# Editing a nanobody against human gamma-glutamylcyclotransferase

Target, human gamma-glutamylcyclotransferase: MANSGCKDVTGPDEESFLYFAYGSNLLTERIHLRNPSAAFFCVARLQDFKLDFGNSQGKTSQTWHGGIATIFQSPGDEVWGVVWKMNKSNLNSLDEQEGVKSGMYVVIEVKVATQEGKEITCRSYLMTNYESAPPSPQYKKIICMGAKENGLPLEYQEKLKAIEPNDYTGKVSEEIEDIIKKGETQTL

Starting nanobody (numbered sequentially, like the target): QLQLVESGGGLVQAGGSLRLSCTASGSSWLMGWFRQGPGKEREFVAYIFVLSGSTYYADSVKGRFTISRDNAKNTLYLQMNSLKSEDTAVYYCAALVRRGGNKQVWGKGTRVTVSS

Co-folded model of the target and the binder:
Amino acid sequence: MANSGCKDVTGPDEESFLYFAYGSNLLTERIHLRNPSAAFFCVARLQDFKLDFGNSQGKTSQTWHGGIATIFQSPGDEVWGVVWKMNKSNLNSLDEQEGVKSGMYVVIEVKVATQEGKEITCRSYLMTNYESAPPSPQYKKIICMGAKENGLPLEYQEKLKAIEPNDYTGKVSEEIEDIIKKGETQTL
Amino acid sequence: QLQLVESGGGLVQAGGSLRLSCTASGSSWLMGWFRQGPGKEREFVAYIFVLSGSTYYADSVKGRFTISRDNAKNTLYLQMNSLKSEDTAVYYCAALVRRGGNKQVWGKGTRVTVSS
């Protein structure tokens, strides 16, 4: 049973759920900082949505010093992301990390398509009250690193790279700065 | 500017049913219901994606409440069955609009009181 990672999203001894990430949690090392049991499931596409960045409730993120990722419905557009398999015991913790009680993000359920065309239903999050604002360079870097690491489509990776960041030149947390350093030394 | 007007609240005995309505004056892409009970914070109840019709419910109401929408009337509904005293609250309609980002618009609420 310990090797049931080859079977499906739920093992016989444990309940799980699928989480669709499209922001900083695209990067495995990043999601593992607060969700060490998160297991890669697949790359997937959310049709008729568009990626945006913003200041939730008019407040710039104290973690990232810029707009943070969200999505909104936009016919004809698409968002690519990573689907993570998560233990249901971690569901409340994930919601707390996303600030659901305070209204930073709200829970949604989305239908995404795998690269093979299979439709799967995932928990995800979006900001209901935000003003559009550019991400910080570090936030954008983490997103681009995750998209490359997990093999999001190359055309989508180029769209992410084309996002204009803000002019923040300070630091983010030491944990995040270390992650960025590791990615830069391994990019050859 | 989008305006939301709720109706259908009232007094009902436990085990009973009510249907709430919310008429919207304009377009939205995500609509839902929230509620605020006595001495409690406002909490999520249900939402519906306007385009696809996909829904999501809070665990506390799943199986008892049904969210739906009549696109032609631009009206959101909440069918509440098997009501409990814990469902006593002011129920708020909510909708998302695009305005330099997203803005969540709220109705004024409709009161539901469930008596034992």

All structures and binding effects here were computed rather than measured, so experiments might show something different.

## The surface around target Q73

The first candidate carried L51→F, enlarging a binder leucine that rested against target Q73. Computed binding stayed about level, and the edit was not kept. F51 reached target D48 and P75 as well as Q73, to which its backbone formed a hydrogen bond. Binder S52 also bonded to Q73, and binder K62 formed a salt bridge with target E109. These added contacts did not explain the flat result.

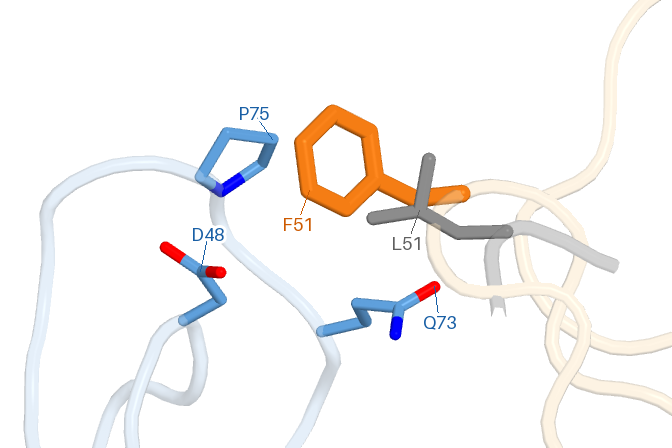
Binder edit L51→F, with the old side chain in gray, the new one in orange and target D48, Q73 and P75 in blue. The close-ups each come from a single predicted structure, whose polar contacts are dashed; a bond that most other predictions lack is treated as absent in the text.

Next came F49→K/R98→L. Binder F49 had packed against the target's own F49 and I108, while binder R98 had made a salt bridge with target D52, leaned on F72 and hydrogen-bonded to Y130. The pair was predicted to destabilize the complex greatly and was discarded. No reliable pose emerged. Placing a charge on a hydrophobic patch and removing a salt bridge could each have been costly, but their effects could not be separated.

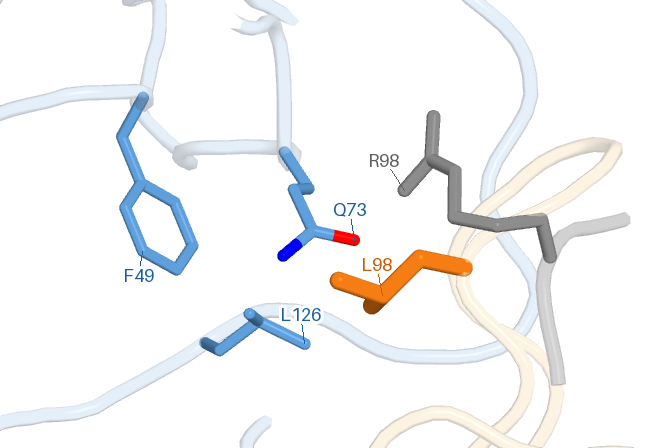
R98→L with target F49, Q73 and L126, the old binder overlaid on the new pose.

## The strand near target N129 and the surrounding patches

K103→L replaced a binder lysine that only grazed target T128 and N129. Computed binding went down sharply, so the lysine stayed. The nanobody could no longer be placed with confidence, a larger effect than those faint contacts could explain.

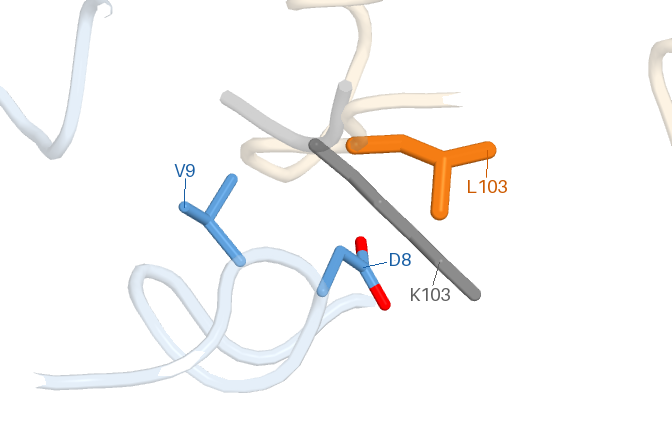
K103→L with target D8 and V9, the old binder overlaid on the new pose.

L51→F/R99→D revisited the leucine beside target Q73 and reversed the charge of a binder arginine with no lasting target contact. Predicted binding was essentially unchanged, and neither edit was retained. The pose shifted, with F51 lying against target D48 and P75. Binder Y56 traded target V107 for V110 and K111, while binder W29 and L96 lost touch with target L126 and T128, respectively. The gains and losses may have cancelled.

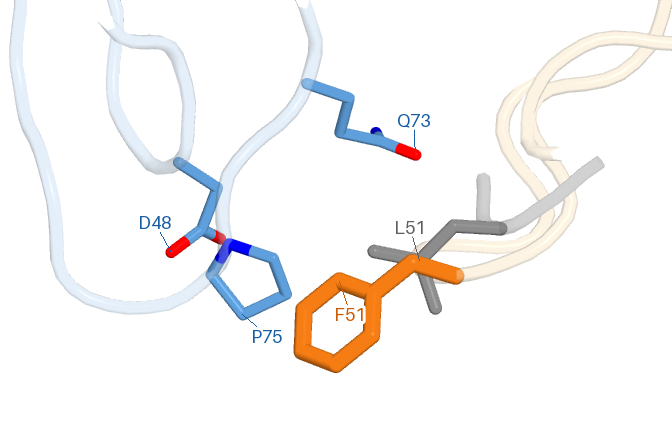
L51→F beside target D48, Q73 and P75.

With K103→W, a bulky aromatic ring replaced the lysine at the fringe of target T128 and N129. This candidate was expected to be a much weaker binder and was set aside. It had no dependable pose. Taken with the leucine result, this suggested that large hydrophobic side chains suited binder position 103 poorly.

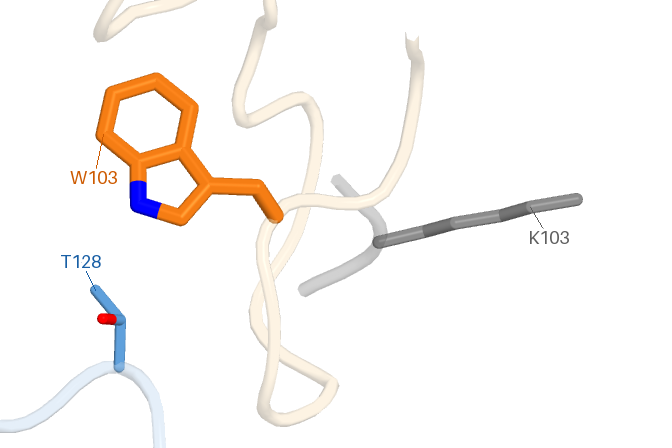
K103→W with target T128, the old binder superimposed on the new pose.

Y56→W/Q104→N enlarged a binder tyrosine lying on target V107 and E109 and shortened a glutamine that brushed target T128 and N129. The combination was computed to be roughly neutral and was not adopted. W56 covered target V106, V107 and I108 and hydrogen-bonded to the V107 backbone, while N104 remained as peripheral as the glutamine. The larger ring apparently exchanged one adequate fit for another.

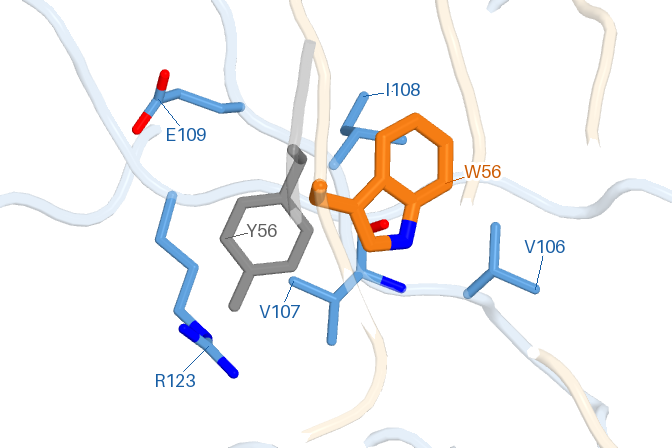
Y56→W among target V106, V107, I108, E109 and R123.

Another candidate combined W29→G/L51→Y/Q104→Y. Binder W29 had nestled against target F72, Q73 and L126, L51 had touched Q73, and Q104 had skimmed T128 and N129. Computed binding fell steeply, and the edits were dropped. The modelled placement was too uncertain to interpret. Losing the broad tryptophan surface was a plausible cause, although either new tyrosine could have contributed.

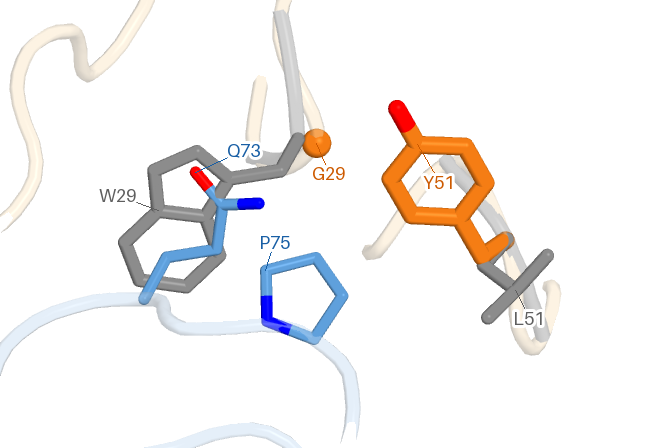
W29→G/L51→Y with target Q73 and P75, the old binder overlaid on the new pose.

Y47→N/L96→H/K103→N altered a binder tyrosine in light contact with target V107, a leucine resting on target T128, and the lysine near T128 and N129. Together they were computed to be highly unfavorable, leaving the starting nanobody as the best design so far. No trustworthy pose was found. The more polar residues at 47 and 96 may have given up useful packing, but position 103 had already proved sensitive alone.

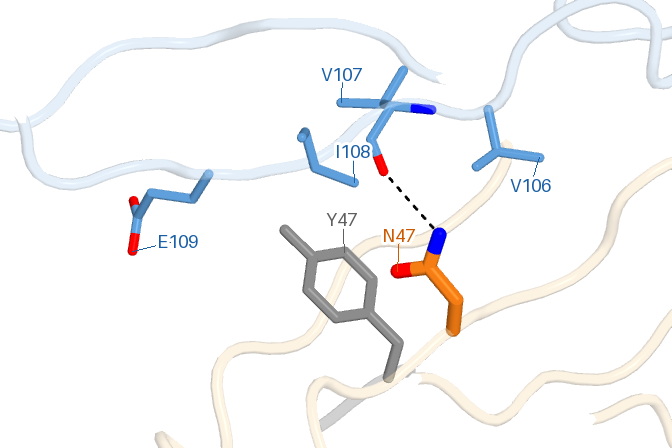
Y47→N near target V106, V107, I108 and E109.

Q104→I put a branched hydrophobic residue in place of the binder glutamine that scarcely reached target T128 and N129. Computed binding went up, and this became the best design so far. I104 packed against N129, and in this model binder K103 formed a salt bridge with target E131. Closer packing, or isoleucine's preference for an extended backbone, may have helped seat this segment along the target strand.

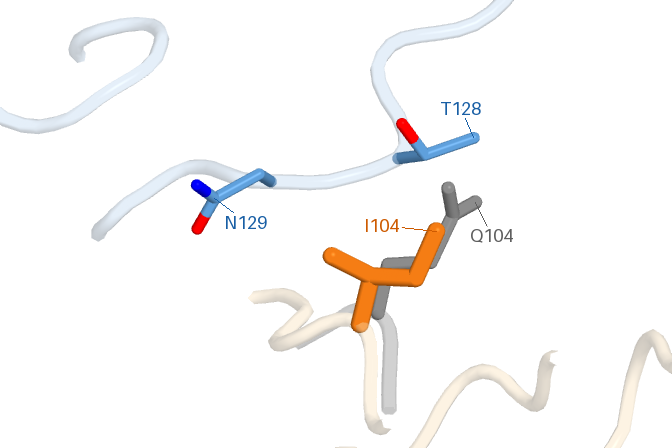
Q104→I beside target T128 and N129.

On that background, N102→T/K103→R/I104→Q changed consecutive binder residues. N102 had packed against target T128 and Y130, bonded to the M127 backbone and paired backbone to backbone with Y130. K103 had held the salt bridge to target E131, and I104 had rested on N129. The edits were predicted to stabilize the complex, and all three were carried forward.

Binder T102 lost the M127 bond but kept the other contacts. R103 retained the salt bridge and added a hydrogen bond to the target Y130 backbone. The restored Q104 now packed against target T128, and its backbone bonded both to the T128 backbone and to N129. More extensive pairing along the strand probably helped, though no single edit could be credited. Glutamine's new role showed how much a residue's contacts can depend on its neighbors.

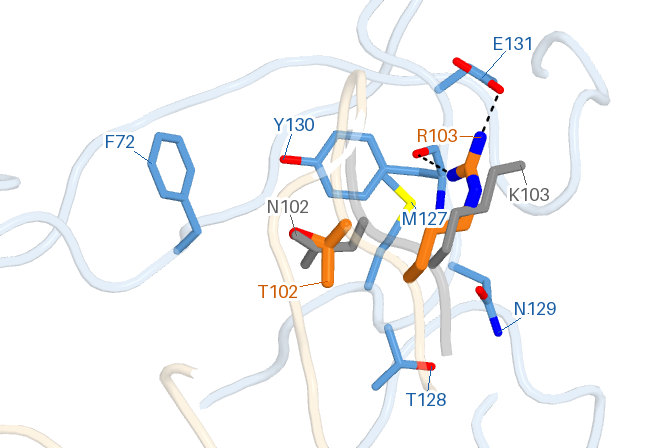
N102→T/K103→R with target F72 and the stretch from M127 to E131.

## The patch around target I108 and E109

F49→L/Y56→D removed two binder rings, the first lying against target F49 and the second against target V107 and E109. The candidate was expected to be a slightly stronger binder and became the best design so far. L49 touched target F49 and Q73, whereas D56 sat near the similarly charged E109. Binder R103 lost its salt bridge, and Q104 its packing against target T128. Leucine may have fitted well enough to offset these costs, but the contacts did not clearly explain the small gain.

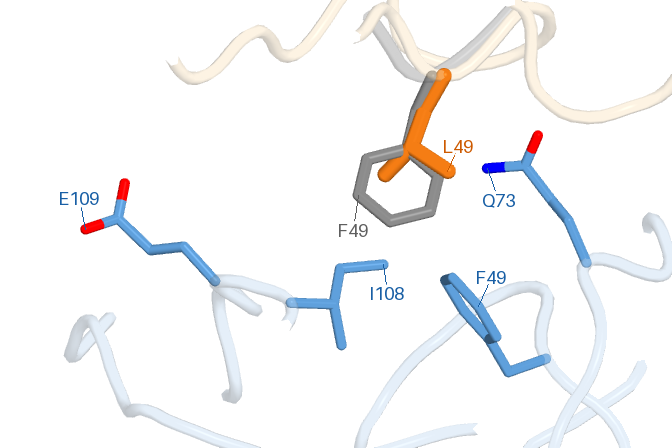
Binder F49→L with target F49, Q73, I108 and E109.

## Polar contacts at target D52, E109 and E131

R98→S/Q104→N shortened two binder side chains. R98 had engaged target D52, F72 and Y130, and Q104 had hydrogen-bonded to target T128 and N129. Computed binding dropped far below that of the best design so far, and the pair was rejected. No convincing pose remained. Suspicion fell mainly on losing the arginine, since N104 had been tolerated earlier, although that was before Q104 acquired its hydrogen bonds.

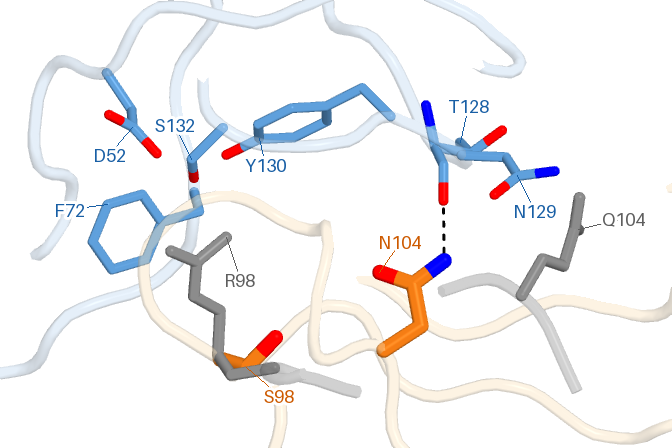
R98→S/Q104→N with target D52, F72, T128, N129, Y130 and S132.

Y47→V/D56→Q followed. By this stage binder Y47 lay against target I108 and hydrogen-bonded to the E109 backbone, while binder D56 sat near that glutamate's charge. The edits were computed to be unfavorable and were not kept. Q56 packed against target V107, I108 and E109, but V47 hardly reached V107 and I108. Binder L30 gained contact with target L126, and binder F44 with V106 and V107. Meanwhile, binder L49 left target Q73, and binder L51 lost its D48 contact and its backbone bond to Q73. Losing tyrosine's reach and hydrogen bond may have outweighed any relief from charge repulsion.

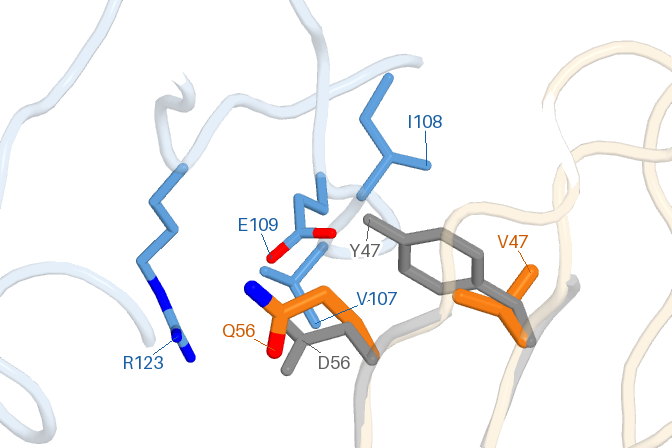
Y47→V/D56→Q with target V107, I108, E109 and R123, the old binder superimposed on the new pose.

T55→H/R103→H introduced histidines where binder T55 had lightly touched target E109 and binder R103 had grazed T128 and N129. Computed binding hardly moved, so the best design so far stood. H55 found no steady partner, H103 hydrogen-bonded to target N129 and E131, and binder D56 came against E109. Histidine is usually uncharged, which suggested that suitable polar contacts at 103 might serve in place of a positive charge.

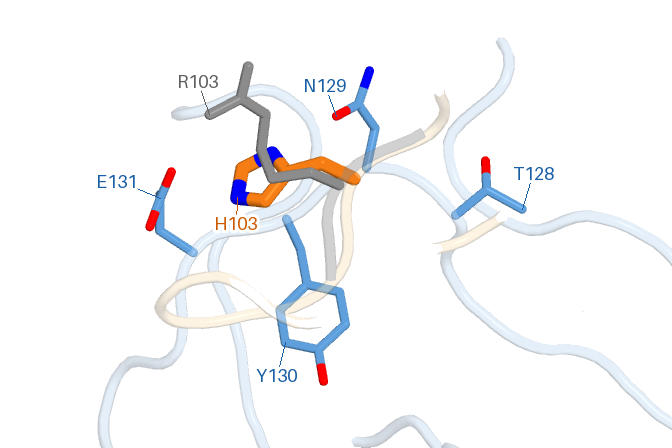
R103→H beside target T128, N129, Y130 and E131.

## The interface as a whole

The best design overall carried F49→L/Y56→D/N102→T/K103→R. It was expected to be a far stronger binder than the starting nanobody, and its interface was modelled with confidence.

Its sequence: QLQLVESGGGLVQAGGSLRLSCTASGSSWLMGWFRQGPGKEREFVAYILVLSGSTDYADSVKGRFTISRDNAKNTLYLQMNSLKSEDTAVYYCAALVRRGGTRQVWGKGTRVTVSS

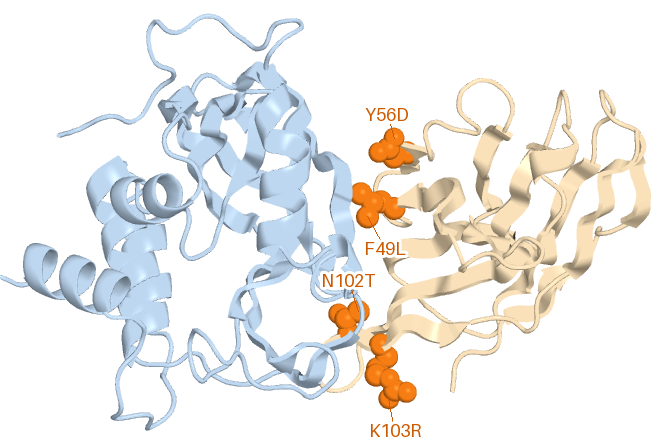
The whole final complex, with the target in pale blue, the binder in pale orange and side chains that differ from the start as orange spheres.

The predictions favored a binder that paired its backbone with the target's, through binder G100, T102 and Q104 opposite target S132, Y130 and T128. Threonine at 102 and glutamine at 104 worked alongside arginine at 103, a position that also accommodated lysine or histidine. Every well-placed design retained binder R98, reaching target D52, F72 and Y130, and the large aromatic W29, which covered target F72, Q73 and L126 in the best design. Neither was edited alone.

Elsewhere, the predictions favored tyrosine at binder 47 against target I108, and leucines at 49, 51 and 96 for packing around target F49, Q73 and T128. Binder position 56 tolerated varied chemistry, and extra aromatic bulk at 51 or 56 brought no clear benefit. The models argued against large hydrophobic residues at 103 and, on the evidence of combined edits only, against replacing R98, shrinking W29 or Y47, or placing a charge at binder 49.